Target, a PilZ domain-containing protein from Alphaproteobacteria: MIWNYVREQKPRATNRRRYRRHTVAQMRAEIDQTKARIQDISEASVRVIGAPSWLVPGQGIAMRLIFPTPKKEIRIPIYGQVLRRSEIGLIVIYSRPLDHWSISFKTLIDAGHNLVSA

Starting nanobody, numbered sequentially along the chain: QVQLVESGGGLVQAGGSLRLSCAASGFTDPVWRMEWYRQAPGKEREGVATIFINGHGTRYADSVKGRFTISRDNAKNTVYLQMNSLKPEDTAVYYCNVFTVSRDGVEVTYWGQGTQVTVSA

A model of the two together, with the target as the first chain:
């Protein structure tokens, strides 16, 4: 009996990861000169309440994420695209703003959760 | 079943060109963003290029601006990375990443298995 060649199979498995959405008190977005509230956020998208009314689906957008931390606000510029506008807010999909965004995002989210509850 | 198929990698001399393809199939949720990443031996995976499928936004790492171009086939979920003026420092495994959002708002990212690019002096 000849050797079993299980390594001849070339798997085409696709690794997948679900992004978690977070709610952090006092999280804000700055769009142009308008400050708006962030209702929730993931590593790849943000839901904004009070965004400028001229923003429409498909539009490219530059904005800042403003993360509250115990020491100071951390401002992260992002670029994205408006996914939709609804009664529950403006949803923007964004590209990663930093090389290690998964780690940085988790750190910033965790820092926001350590604030005293209002 | 969701599949990501990267292709177009290979061996090329410095100054040469390659075109990578990433074909995404089996998605039941809309694809909103596709990206290329690369990882050289002993280094961390880094982002190379981003395209938003339903808009015109593209983004590039500073190290590839002016040399690489990300584009899409409007008829299908396929993106390309045109790599010109290749340097030995571009040697890496190149990975496709796809971002989807379901009707219920569930966000998922998918990674391909990668395609090797080797640039010789």
């Amino acid at each position: 009996m000849i050797w079993n060649y299980v390594r001849e199979q070339k798997p085409r498995a696709t690794n997948r990861r679900r992004y978690r959405r977070h709610t952090v008190a006092q999280m804000r977005a700055e769009i142009d000169q308008t400050k708006a509230r962030i209702q929730d956020i993931s590593e790849a998208s943000v839901r904004v309440i009070g965004a400028p009314s001229w923003l429409v689906p498909g539009q490219g957008i530059a904005m800042r994420l403003i993360f509250p931390t115990p020491k100071k606000e951390i401002r992260i510029p992002i670029y994205g695209q408006v996914l939709r506008r609804s009664e529950i807010g403006l949803i923007v999909i964004y590209s990663r703003p930093l090389d290690h965004w998964s780690i940085s995002f988790k750190t910033l989210i965790d820092a926001g959760h350590n604030l005293v509850s209002a | 079943q969701v599949q990501l198929v990267e292709s177009g990698g290979g061996l090329v001399q410095a100054g040469g060109s390659l075109r990578l393809s990433c074909a995404a199939s089996g998605f039941t949720d809309p694809v909103w963003r596709m990206e290329w990443y690369r990882q050289a031996p002993g280094k961390e995976r880094e982002g190379v290029a981003t395209i938003f499928i339903n808009g015109h936004g593209t983004r590039y790492a500073d190290s590839v601006k002016g040399r690489f171009t990300i584009s899409r086939d409007n008829a299908k979920n396929t993106v390309y990375l045109q790599m010109n003026s290749l340097k030995p420092e571009d040697t890496a495994v190149y990975y496709c990443n796809v971002f989807t959002v379901s009707r219920d708002g569930v966000e998922v990212t998918y990674w391909g298995q990668g395609t090797q690019v080797t640039v010789s002096a």

Every structure and outcome here is a computed prediction, and no binding was measured.

## Round 1

Once G47L+F52V is made, the predicted interaction with the target is severely undermined. In CDR2, F52 lies against target G80, Q81 and I93 through S95, while framework G47 only grazes target R96. Valine probably covers too little of that surface, though leucine may also crowd the interface. The variant has no reliable pose to check.

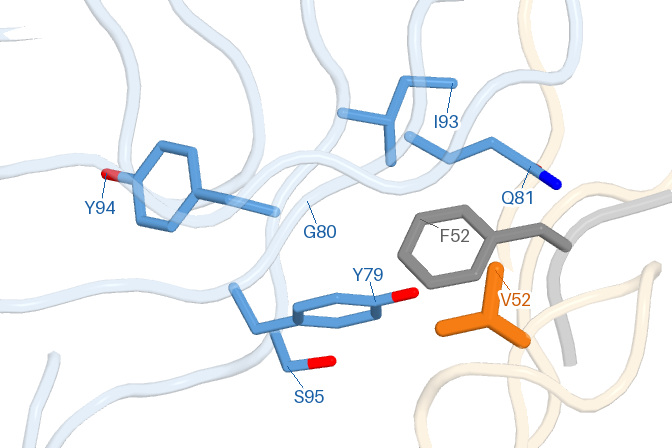
F52V beside target Y79 to Q81 and I93 to S95, with the old side chain gray, the new one orange and the target blue. The close-ups each come from a single predicted structure, whose polar contacts are dashed; a bond that most other predictions lack is treated as absent in the text.

## Round 2

With F52A+V101T in place, predicted binding falls steeply. Alanine removes the same ring, and threonine adds polarity where CDR3 brushes target I93. The model cannot place this variant with confidence, and the loss of nonpolar contact is a plausible cause.

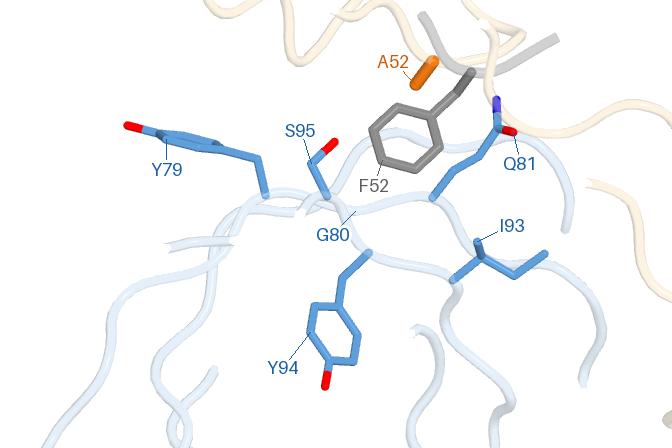
F52A with target G80, Q81 and I93 to S95.

## Round 3

The F99Q+T109S variant loses much of its predicted affinity. In CDR3, F99 rests on target Y19, A44 and I93, a largely nonpolar patch that may suit glutamine poorly. T109 pairs its backbone with target R17 and touches R17 and Y19, and serine offers less bulk there. No dependable pose emerges.

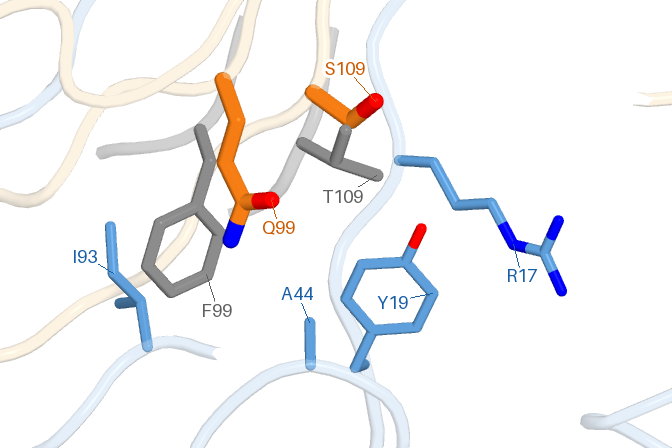
T109S and F99Q with target R17, Y19, A44 and I93.

## Round 4

If T50E+F99L is made, binding is expected to be better. In CDR2, E50 adds a hydrogen bond to target S95, which T50 only touched. L99 keeps phenylalanine's contacts with target Y19, A44 and I93, suggesting that this patch does not need a ring. The pose shifts, taking binder F52 off target G80. Both replacements enter the baseline.

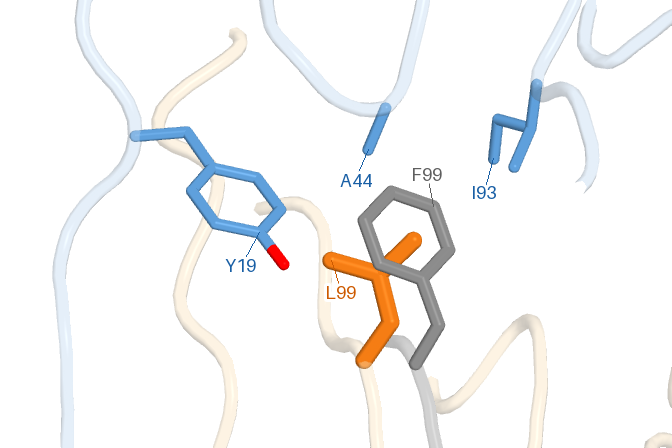
F99L with target Y19, A44 and I93.

## Round 5

In the model, F52Y+T109E appears to compromise binding. Y52 leaves target Q81, I93 and Y94 for S95 and a hydrogen bond to the R96 backbone. E109 forms a salt bridge with target R18, but its backbone pairing slips from R17 to R16. That change of register may outweigh the new bonds, and binder E50 also loses its bond to target S95.

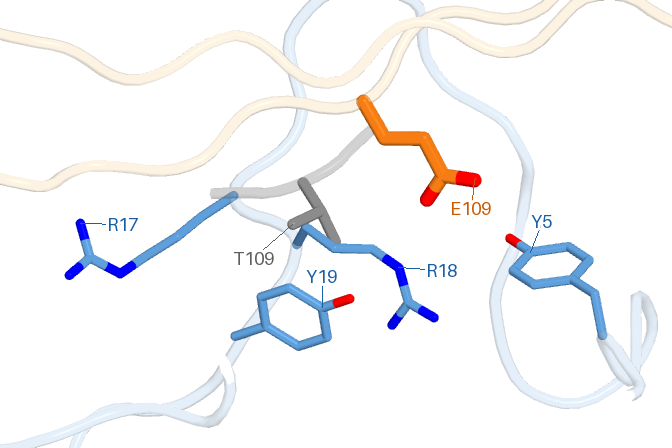
T109E with target Y5, R17, R18 and Y19.

## Round 6

N54S+E107L in the binder is predicted to weaken binding drastically. N54 in CDR2 hardly meets the target, whereas E107 in CDR3 makes a salt bridge with target R21 and hydrogen bonds to S42 and S45. Leucine can make none of these, so it is the likelier cause, although the variant's pose is too uncertain to tell.

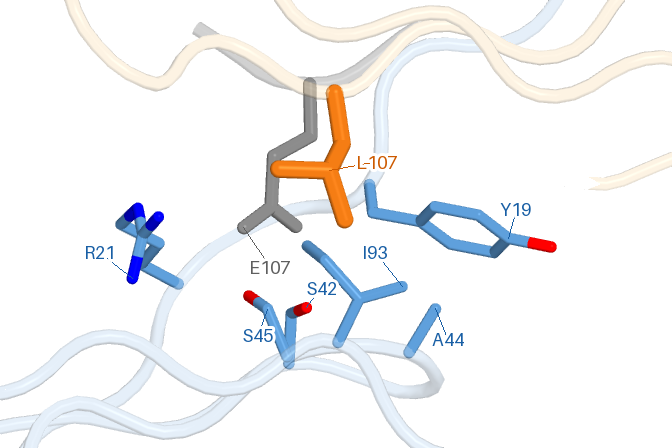
E107L with target Y19, R21, S42 and S45.

## Round 7

Once E50Q+T109S is made, the modelled interaction is badly undermined. Q50 still touches target S95 but no longer hydrogen-bonds to it. S109 keeps the backbone pairing with target R17 and gains a hydrogen bond to Y19. The pose moves, but these modest contact changes do not explain so large a drop.

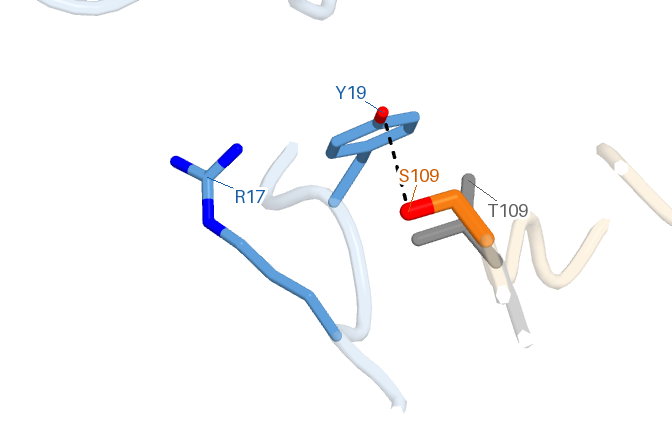
T109S with target R17 and Y19.

## Round 8

With F52Y+V106Y in place, predicted binding rises. In CDR3, Y106 trades valine's contact with target R18 for R21 and R47, whose flat guanidinium groups suit an aromatic ring. Y52 again reaches the target R96 backbone, and in the shifted pose binder W32 settles against target Q81 and Y94. F52Y also featured in the loss of round 5, so its value may depend on its partner. The pair joins the baseline.

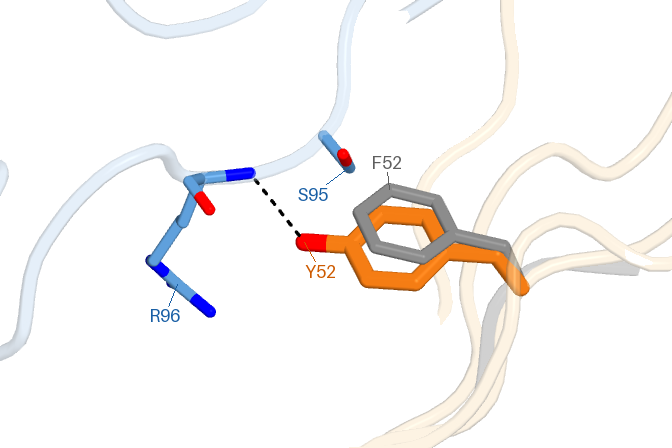
F52Y with target S95 and R96, the old binder laid onto the new pose.

## Round 9

The S102V+D104I+G105L variant suffers a large loss of predicted affinity. At the CDR3 tip, S102 only skims target L83, but D104 forms a salt bridge with target R84, and the G105 backbone bonds to target R21 and S45. Removing the charge and stiffening the turn could each explain why no convincing complex forms.

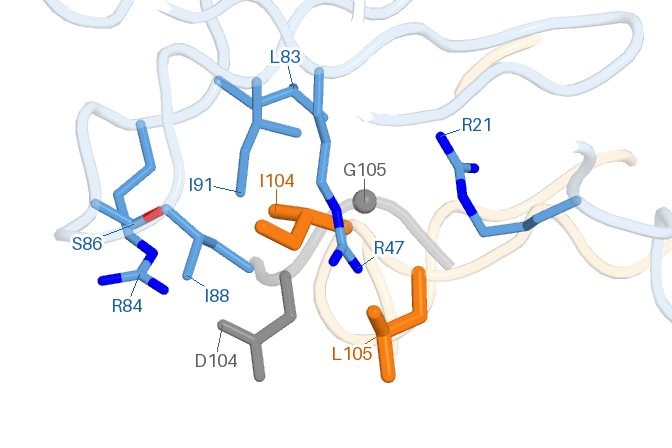
G105L and D104I near target R21, R47 and R84, the variant laid onto the earlier design's pose.

## Round 10

If L99W+D104E+V108Y is made, binding is likely to be far poorer. All three CDR3 side chains grow, at sites facing target Y19, R84 and R16 respectively. Glutamate keeps the negative charge, so crowding or altered reach is a reasonable guess, with no trustworthy pose to confirm it.

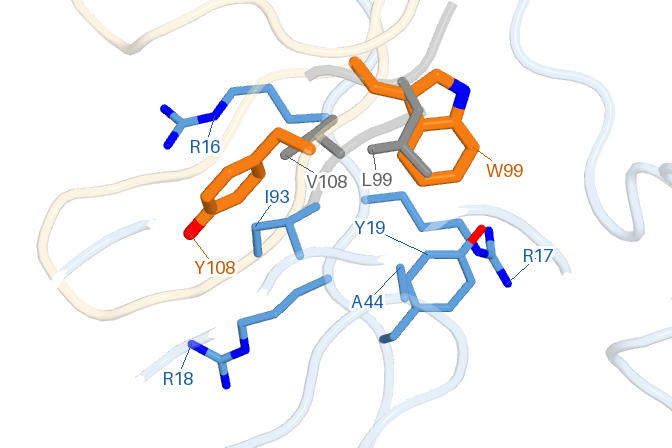
V108Y and L99W with target R16 to Y19, A44 and I93.

## Round 11

By the prediction, R103K+G105R+E107N appears to compromise binding severely. R103 bonds to target R84 through its backbone, which lysine could also do. The other replacements remove the flexible glycine and the salt bridge to target R21, making CDR3 more positive against an arginine-rich surface. Repulsion may be why the model finds no settled pose.

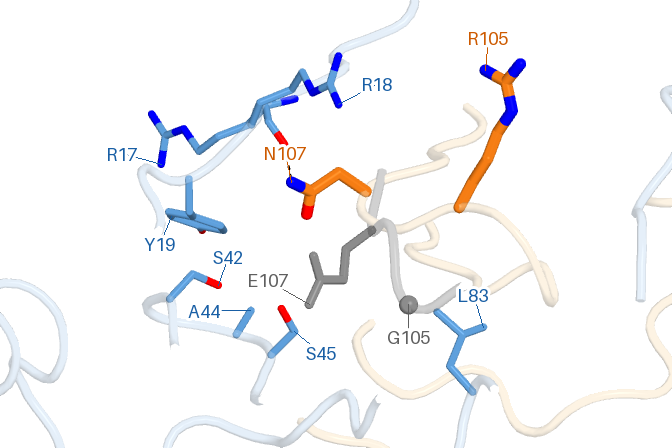
E107N and G105R with target R17 to Y19, S42 and S45.

## Round 12

V108T+Y110L in the binder weakens computed binding greatly. Both CDR3 positions still touch target R16, and L110 also reaches N15. Elsewhere, binder H56 leaves target G80, and binder R103 loses its backbone bond to target R84. The local contacts do little to explain a loss this large.

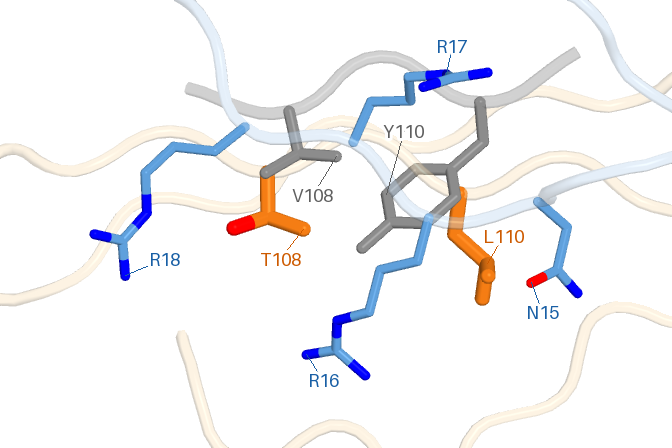
V108T and Y110L with target N15 to R18.

## Round 13

Once V101F+T109D is made, the predicted interaction is undermined. F101 keeps valine's contacts with target L83 and I93 and adds A44 and S45. D109 forms a salt bridge with target R18 but gives up the R17 backbone pairing and the Y19 contact. As in round 5, the new bridge may not repay a displaced strand. Binder W32, Y37 and N54 also lose hydrogen bonds.

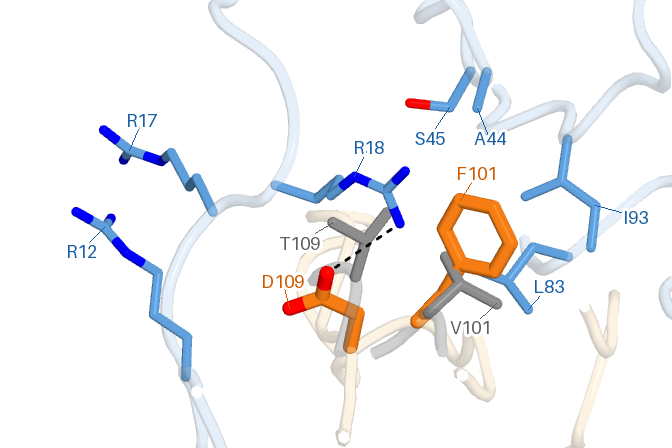
T109D and V101F with target R17, R18, A44, L83 and I93.

## Round 14

With Y52F+R103H in place, modelled binding falls sharply. Lacking the hydroxyl, F52 loses the bond to the target R96 backbone and returns to G80, I93 and Y94. H103 no longer bonds to target R84, and binder W32 comes away from target Y94. Earlier baselines tolerate F52, so the cost may lie in H103 or in undoing the round 8 pose.

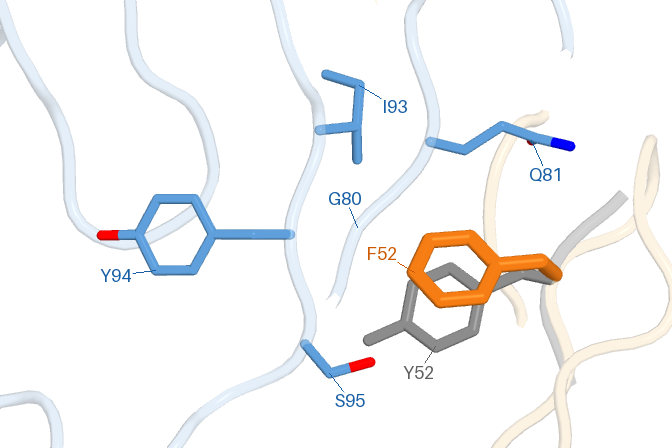
Y52F with target G80, Q81 and I93 to S95, the old binder laid onto the new pose.

## Round 15

The D104N+Y106E variant is predicted to lose a great deal of affinity. Neutral N104 holds neither the salt bridge to target R84 nor the backbone bond to R47. E106 leaves target R21 and R47 for a salt bridge with R18. The pose shifts, suggesting that an acid placed elsewhere cannot replace these anchors.

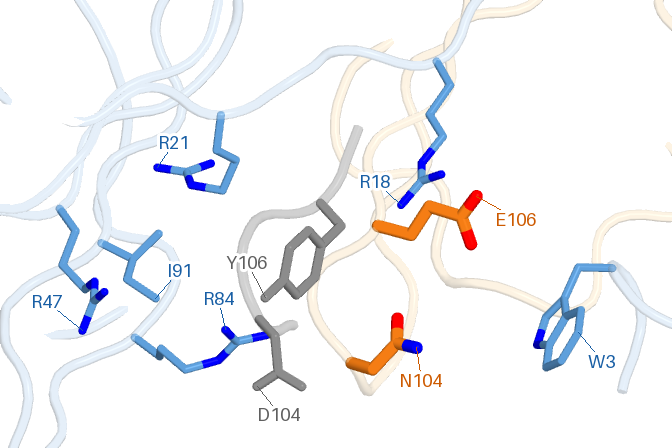
Y106E and D104N with target R18, R21, R47 and R84.

## Round 16

If E50T+I53P+T109E is made, predicted binding is better. This time E109 keeps the backbone pairing with target R17, adding a salt bridge to R17 and a hydrogen bond to Y19. That is the likeliest source of the gain, though it is not isolated. T50 gives up the salt bridge that E50 has by now formed with target R96, and position 53 in CDR2 makes no lasting contact before or after. All three pass into the baseline.

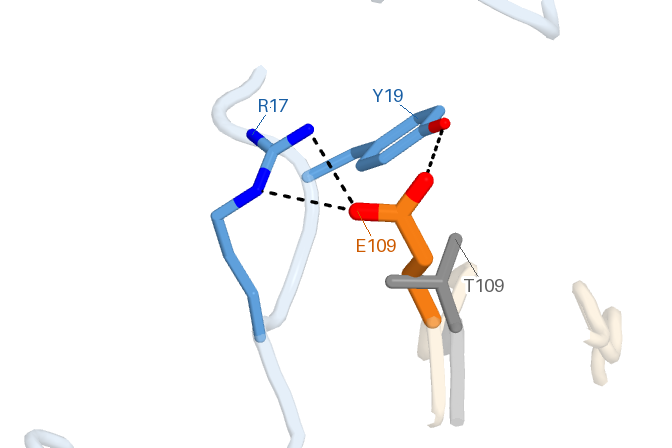
T109E with target R17 and Y19.

## Round 17

In the model, Y52Q+Y106D+E107V appears to compromise binding heavily. Q52 loses hold of target S95 and R96. D106 takes over the salt bridge to target R21 but abandons R47. V107 cannot bond to target S42 and S45 as glutamate does, and its backbone pairing slides from Y19 to R18. Both CDR2 and CDR3 seem to be dislodged.

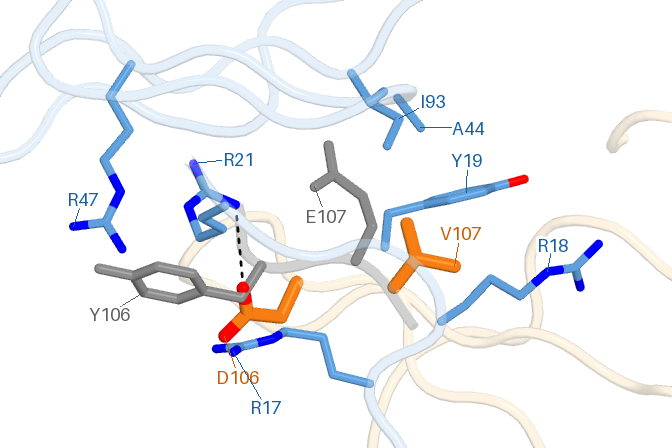
E107V and Y106D with target R17 to Y19, R21 and R47.

## Round 18

L99Q+D104W+G105P in the binder is expected to weaken binding greatly. Glutamine makes the contact with target Y19 polar, and tryptophan removes the charge paired with target R84. Proline restricts the turn where glycine bonds to target R21 and S45. Any of these could explain the lack of a credible pose.

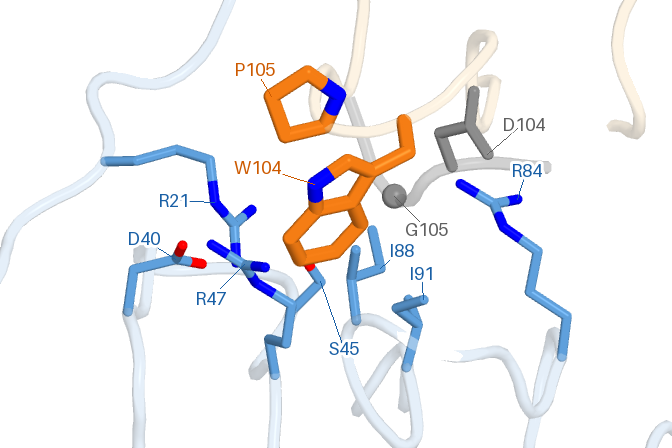
D104W and G105P with target R21, S45, R47 and R84.

## What the target wants

The best design is the round 16 baseline: QVQLVESGGGLVQAGGSLRLSCAASGFTDPVWRMEWYRQAPGKEREGVATIYPNGHGTRYADSVKGRFTISRDNAKNTVYLQMNSLKPEDTAVYYCNVLTVSRDGYEVEYWGQGTQVTVSA

It carries F52Y+I53P+F99L+V106Y+T109E, with position 50 back at threonine. It has a confidently modelled interface and is predicted to bind far better than the start.

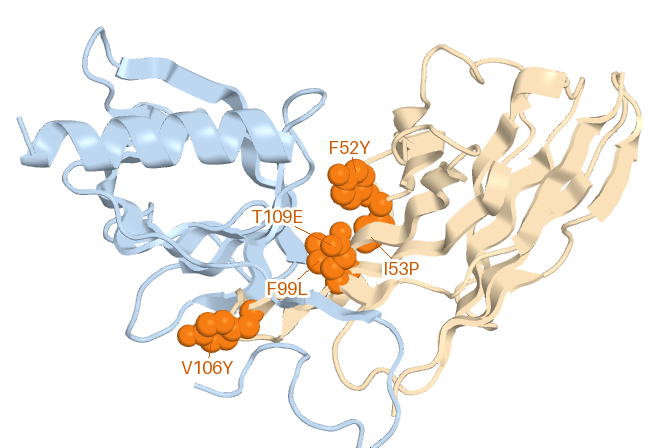
The final complex, with the target pale blue, the binder pale orange and side chains that differ from the start as orange spheres.

The predictions favor a CDR3 that runs in register along the target's strand, with the backbones of E107, E109 and the adjoining framework W111 paired to target Y19, R17 and N15. They favor acids at specific sites: D104 for target R84, E107 for R21, S42 and S45, and E109 for R17. Glycine suits the turn at 105, and tyrosine at 106 suits target R21 and R47.

Moderately sized nonpolar side chains fit at 99 and 101, against target Y19, L83 and I93. Aromatic W32 and Y52 cover target Y94 and S95, while binder E35, Y37 and Y52 hold target R96.

Because replacements always come in groups, the warnings are inferences. The predictions disfavor removing the ring at 52, placing glutamine or tryptophan at 99, and replacing D104, G105 or E107. Every variant that gains a salt bridge to target R18 also shifts its pose and fares worse, so added charge seems useful only when the existing backbone pairing and loop anchors survive.